User: The target is the DUF4232 domain-containing protein from Gordonia amarae: MTSTAPAVSQPSTTAVDTAAKDCVTADLQVSVTPDQGSAGHIGYLIGFTNTGQQSCSMFGYPGVSVVGGGNGTQIGQAADRHDWAHARVVVAPGATVTAGLLAVNIGDNGGPLADLCKVVDADGYRIYPPGNTAAAYVPQRNMKACSSDTHWLQVYPVTSRPLGH

The starting design is a 72-residue minibinder: MSMRELLEELIKSGKLKKLAEKYGKPELFERLVNSEPNPWQVGIIVWDYQLYEKTGNKKYAEIIFEVIEELQ

Where do they meet?

Expert: The helical binder lies across target strands carrying Gln36, His41, Leu102 and Gln154, and reaches target loops around Ala39, Trp84 and Leu113. All structures and binding outcomes here are computed predictions, with nothing measured experimentally.

User: Take that design as the parent sequence. Binder Met1 makes a backbone hydrogen bond to target Ala85, and Met3 rests against target Trp84, Tyr156 and Leu163. What's M1Q+M3K likely to do to binding?

Expert: Likely diminish it. Gln1 loses that bond. Lys3 meets target His82, Asp83 and Trp84 but leaves Tyr156 and Leu163, and binder Trp47 and Gln50 lose hydrogen bonds. The new contacts apparently fail to compensate.

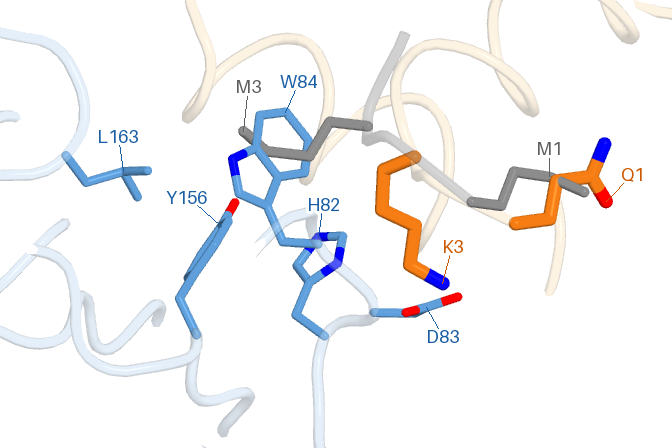
M1Q+M3K near target His82, Asp83 and Trp84, with old side chains gray, new ones orange and target residues blue. Throughout, dashed lines are the polar contacts of just the one model drawn; only those that persist from model to model count as bonds in the text.

User: Binder Leu6 touches target Trp84, Leu51 grazes target His151, and Gln50 and Glu70 hydrogen-bond to target His82 and Ser38, respectively. Is L6V+Q50I+L51S+E70L deleterious to binding?

Expert: Yes, it is predicted to be severely deleterious, and the binder cannot be placed reliably. Nonpolar side chains cannot make those hydrogen bonds, though any of the four edits could contribute.

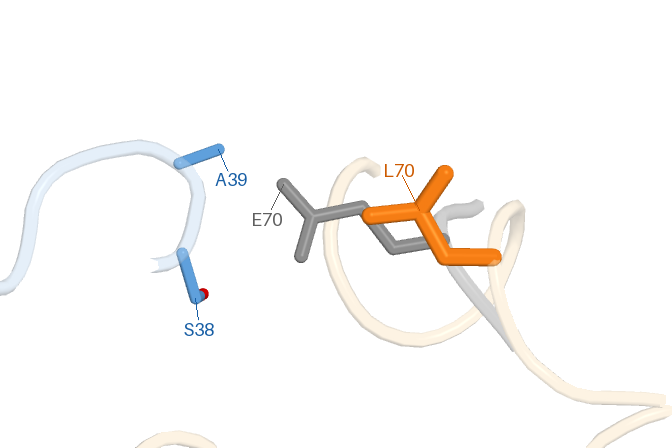
E70L beside target Ser38 and Ala39.

User: Binder Trp40 nestles among target Gln36, Gly43, Leu102 and Leu163, while Ile44 meets target Ser38, His41 and Leu102. Judge W40Q+I44T: does binding drop?

Expert: Yes, predicted binding drops sharply, with no dependable bound arrangement. Smaller, more polar side chains probably cover this patch poorly.

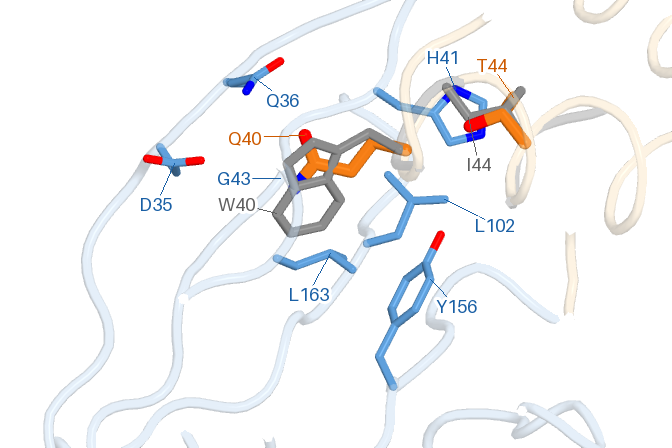
W40Q+I44T laid onto the parent sequence's pose, near target Gln36, His41 and Leu102.

User: Binder Ser2 skims target Trp84 and Ala85, Met3 contacts target Trp84, Tyr156 and Leu163, Asp48 brushes target His41, and Lys59 lies along target Leu113, Ala114 and Leu116. What would you anticipate from S2T+M3P+D48N+K59R?

Expert: An improvement in predicted binding, so this candidate becomes the parent sequence. Pro3 keeps target Trp84, Arg59 lies against target Pro112 and Leu113, and Thr2 and Asn48 make only light contact. Proline may steady the start of its helix, or removing a charge near target His41 may help, but no edit is isolated.

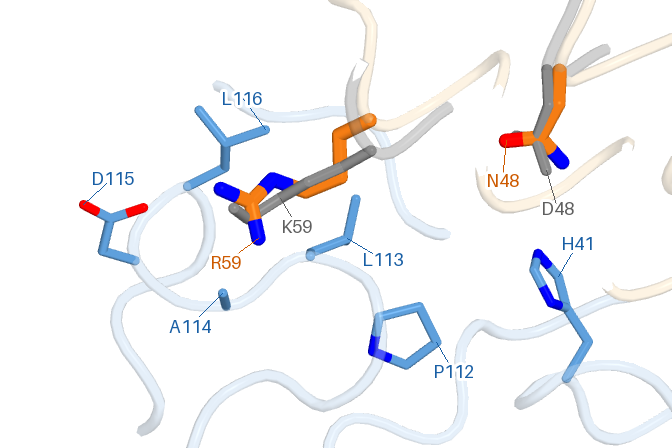
K59R and D48N with target His41, Pro112 and Leu113.

User: Binder Arg59 now touches target Pro112 and Leu113, and Glu70 hydrogen-bonds to target Ser38 and the Ala39 backbone. How would you describe the impact of R59M+E70D on binding?

Expert: Strongly negative, most likely. Met59 contacts target Leu113 and Leu116, but Asp70 has no lasting partner. Aspartate keeps the charge yet may be too short for those bonds; losing arginine could also matter.

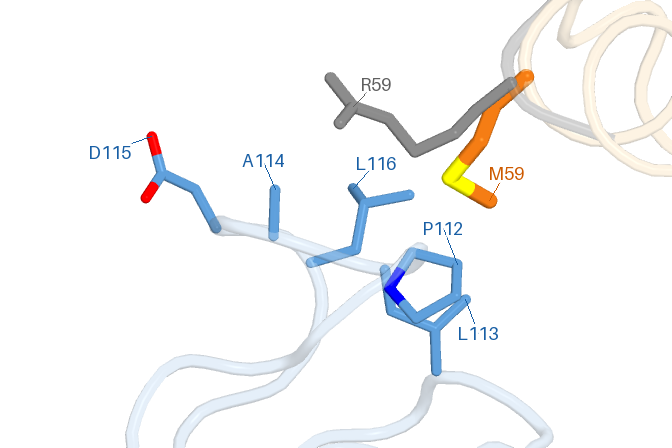
R59M beside target Pro112, Leu113 and Leu116.

User: Binder Trp40 hydrogen-bonds to target Asp35 in its pocket. Binder Trp47 bonds to target Asp80 and presses against target His41, Leu102 and Trp152 through Gln154. What's W40F+W47Q likely to do to binding?

Expert: Likely diminish it greatly. Phe40 stays in the pocket without the hydrogen bond or target Tyr44, Leu45 and Leu101, and Gln47 only skims the surface. Losing both broad indole rings probably leaves gaps.

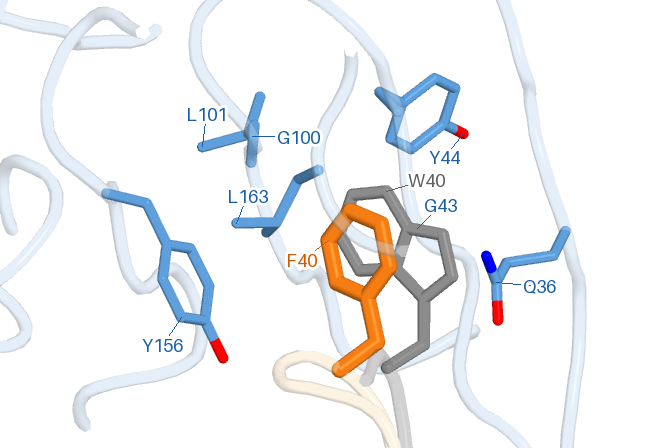
W40F among target Gln36, Tyr44, Leu101 and Tyr156.

User: Binder Pro3 touches target Trp84, Ile44 meets target Ser38, His41 and Leu102, and Gln50 and Glu70 bond to target His82 and Ser38. Is P3K+I44V+Q50L+E70F deleterious?

Expert: Yes, very much so in the prediction, which yields no trustworthy complex. Binder positions 50 and 70 again lose their polar groups together, a plausible cause that cannot be separated from the other edits.

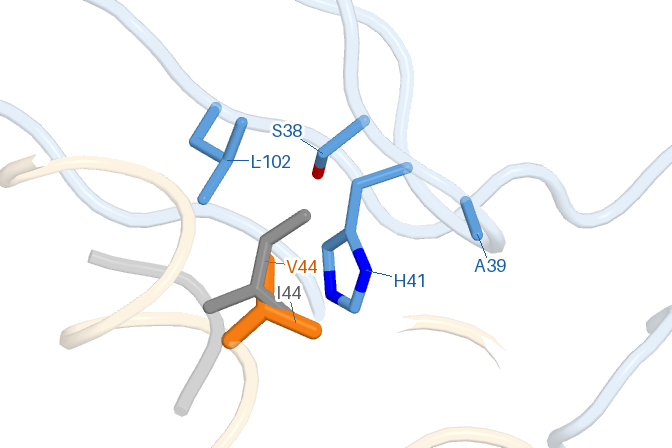
I44V near target Ser38, His41 and Leu102.

User: Binder Tyr60 lightly brushes target Leu113, Leu116 and Thr150, and Glu66 rests on target Ala39. Judge Y60L+E66M: does binding drop?

Expert: Yes, computed binding drops steeply. Leu60 still grazes target Leu113 and Met66 keeps target Ala39, while binder Val46 and Gln50 fit less closely against target His82. These modest changes don't explain so large a decline.

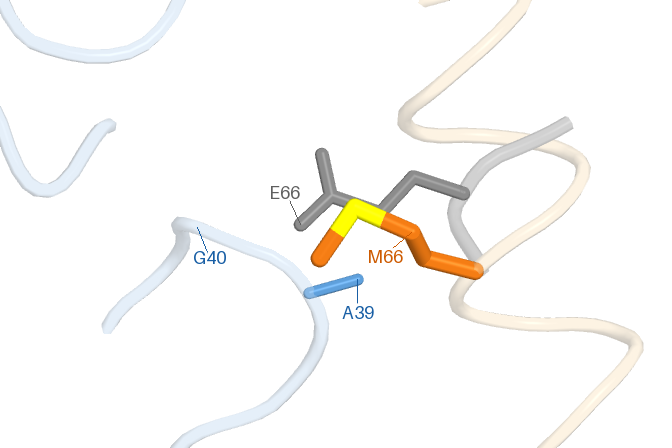
E66M beside target Ala39 and Gly40.

User: Binder Pro3 sits against target Trp84, and Ile63 against target His41 and Pro112. If you tried P3L+I63V, what would you anticipate?

Expert: Better predicted binding, making this the parent sequence. Leu3 reaches target Tyr156 as well as Trp84, while Val63 keeps only target His41. Binder Asn48 gains a hydrogen bond to that histidine, and Trp47 adds target Val104. The smaller valine may let its neighbours settle, though Leu3 could also be responsible.

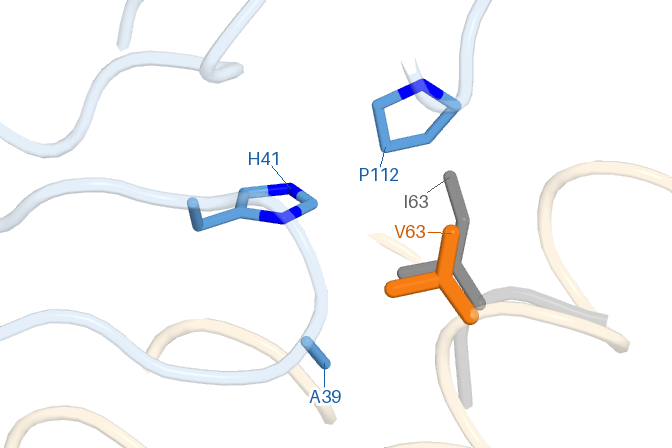
I63V with target Ala39, His41 and Pro112.

User: Binder Leu3 touches target Trp84 and Tyr156, and Trp40 still bonds to target Asp35. How would you describe the impact of L3V+W40F?

Expert: Negative, most likely. Val3 shifts toward target His82 and Asp83, and binder Met1 loses its backbone bond. Phe40 occupies the pocket but lacks the ring NH to bond with target Asp35. Either change could account for the decline.

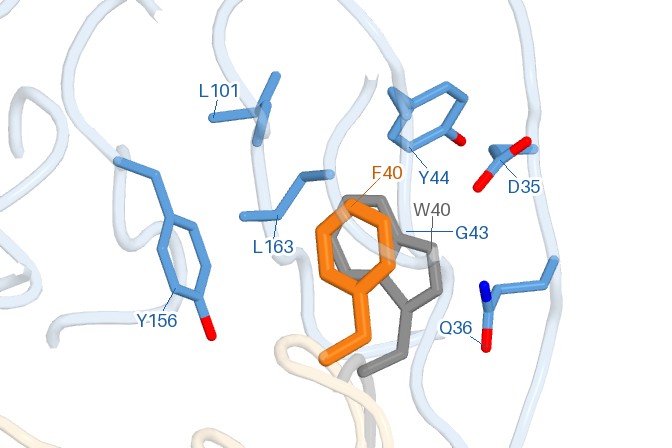
W40F among target Asp35, Gln36, Tyr44 and Leu101.

User: Binder Leu6 now contacts target His82, and Asn57 just reaches target Leu116. What's L6I+N57D likely to do to binding?

Expert: Likely nothing, so the parent sequence stays. Ile6 touches target His82 and Trp84, and Asp57 remains peripheral. A similar hydrophobic side chain and a charge at the rim seem tolerated together.

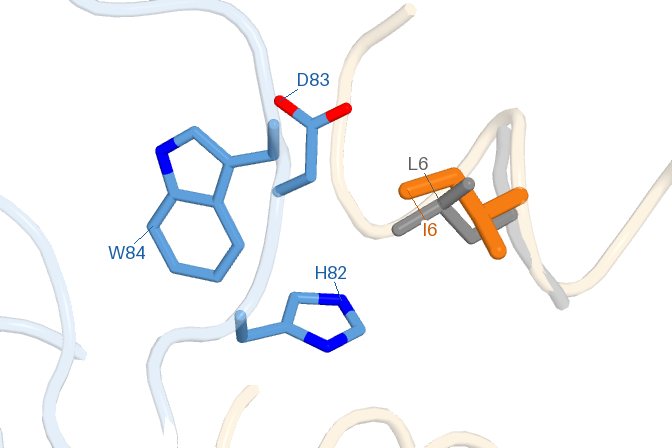
L6I beside target His82, Asp83 and Trp84.

User: Binder Met1 bonds to target Ala85, Thr2 grazes target Trp84 and Ala85, Leu6 meets target His82, and Trp47 spans target His41, Leu102, Val104 and Trp152 through Gln154. Is M1Q+T2S+L6E+W47T deleterious?

Expert: Yes, a large loss is expected. Gln1 and Ser2 lie by target Asp83, Glu6 has no stable contact, and Thr47 retains only target Gln154. Threonine probably cannot fill the tryptophan's space, and the rearranged N-terminus may add to the cost.

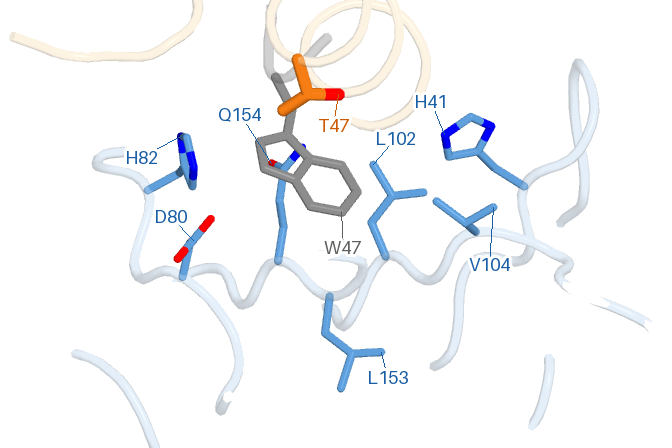
W47T amid target His41, Leu102, Val104 and Gln154.

User: Binder Ile44 and Val63 both touch target His41, with Ile44 also against target Ser38 and Leu102. Judge I44D+V63I: does binding drop?

Expert: Yes, modelled binding falls a long way, and the binder's placement becomes uncertain. Earlier parent sequences accommodate Ile63, so suspicion falls on Asp44, which would bury a charge beside target Leu102.

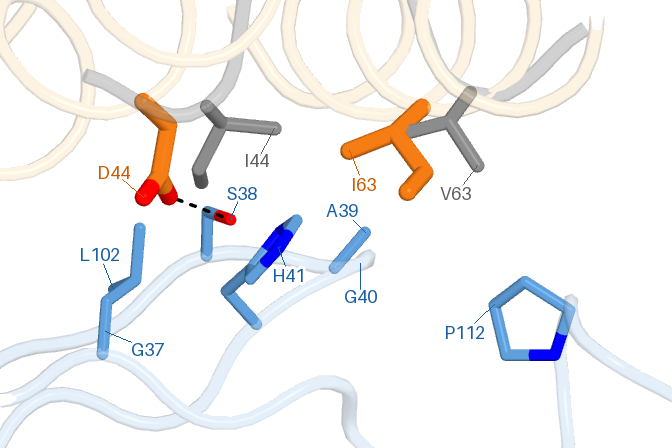
I44D+V63I near target Ser38, His41, Leu102 and Pro112.

User: Binder Leu3 contacts target Trp84 and Tyr156, while Glu36, in a binder loop, has no persistent target partner. What would you anticipate from L3P+E36V?

Expert: A predicted improvement, and this candidate becomes the parent sequence. Pro3 keeps only target Trp84, and Val36 stays off the interface. Binder Val46 gains target Trp84 and Arg59 bonds to the target's Leu113 backbone, although Trp47 loses its bond to target Asp80. The benefit may be indirect, since the edited residues' own contacts don't explain it.

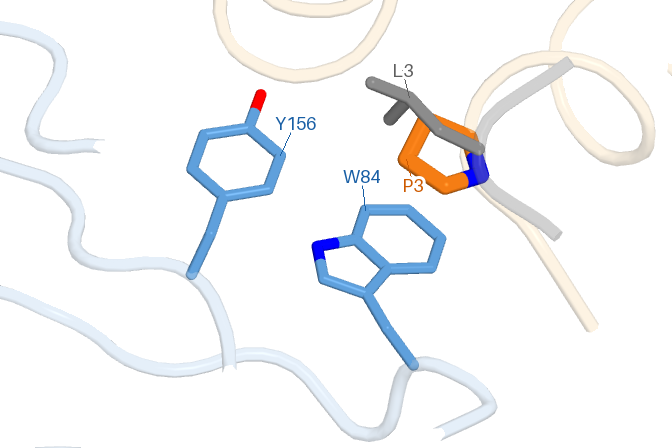
L3P beside target Trp84 and Tyr156.

User: Binder Met1 bonds to the target's Ala85 backbone, and Trp40 bonds to target Asp35 while touching target Tyr44, Gly100, Leu101 and Leu163. How would you describe the impact of M1Q+W40F?

Expert: Heavily negative, most likely. Gln1 preserves the backbone bond, but Phe40 leaves those partners for target Gly37, Ser38, His41 and Ile42. That suggests the missing tryptophan is the larger problem.

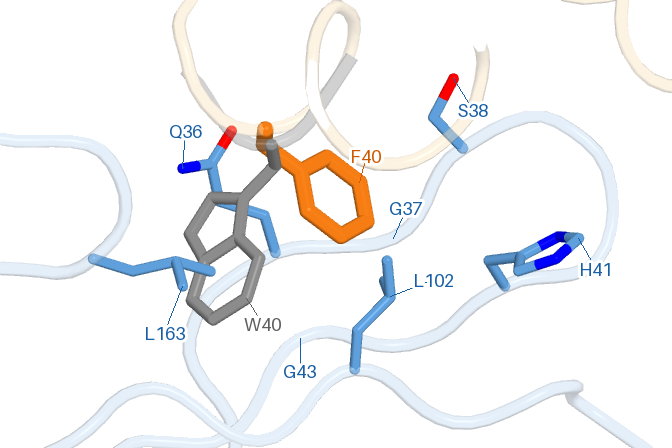
W40F among target Gln36, Ser38, His41 and Leu163.

User: Binder Pro3 rests on target Trp84, and Trp47 covers the patch around target His41, Leu102 and Val104. What's P3M+W47Q likely to do to binding?

Expert: Likely weaken it severely. Met3 bonds to the target's Asp83 backbone as binder Met1 loses its own bond. Gln47 hydrogen-bonds to target His41 and Gln154, but polar links apparently cannot replace the ring's broad hydrophobic contact.

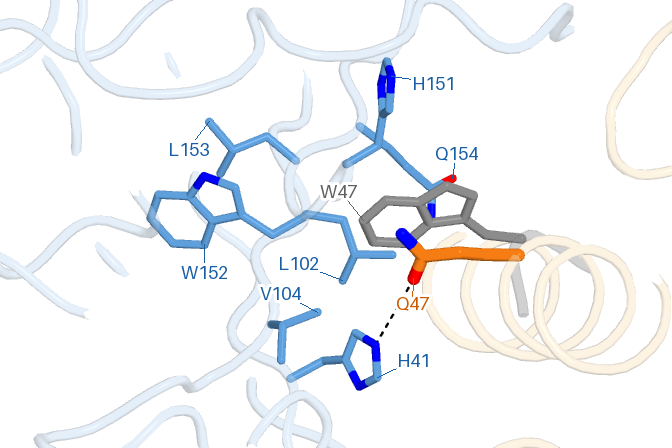
W47Q with target His41, Leu102, Trp152 and Gln154.

User: Binder Thr2 brushes target Trp84, and Trp47 covers that same patch. Is T2F+W47K deleterious?

Expert: Yes, it is predicted to be highly deleterious. Phe2 merely grazes target Ala85. Lys47 forms a salt bridge with target Asp80 but abandons target Leu102, Val104 and Trp152, suggesting that a charge pair is a poor trade for covering this surface.

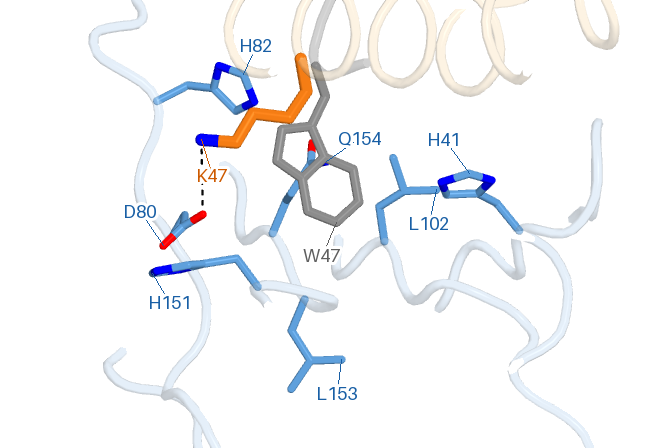
W47K near target Asp80, His82, Leu102 and Gln154.

User: Which design comes out best overall?

Expert: The one carrying S2T+M3P+E36V+D48N+K59R+I63V, predicted to bind far better than the start: MTPRELLEELIKSGKLKKLAEKYGKPELFERLVNSVPNPWQVGIIVWNYQLYEKTGNKRYAEVIFEVIEELQ

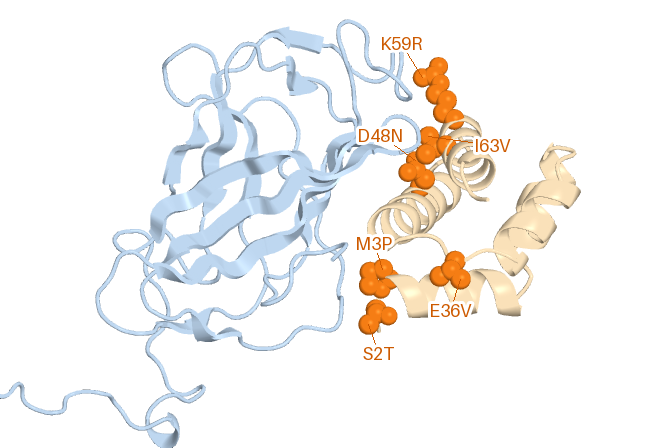
The whole final complex, with the target pale blue, the binder pale orange and side chains that differ from the start as orange spheres.

User: What does this target want from a binder?

Expert: The predictions favor a hydrophobic helix face built on binder Trp40, Ile44 and Trp47, all meeting target Leu102. Trp40 fills a pocket and bonds to target Asp35, while Trp47 covers target His41, Val104 and Trp152 through Gln154. Every candidate replacing one of these three fares worse, though always with other edits alongside.

Around that core, they favor polar side chains with enough reach: binder Asn48 for target His41, Gln50 for target His82, Glu70 for target Ser38 and Ala39, and Arg59 for the target's Leu113 backbone and Asp115 carboxylate. Nonpolar residues at binder positions 3, 6 and 46 suit target Trp84, and valine is sufficient at 63.

They disfavor shrinking either tryptophan, putting a polar or charged residue at binder position 44, and stripping the hydrogen-bonding groups from 50 and 70. Even a new hydrogen bond or salt bridge is unlikely to make up for lost aromatic coverage.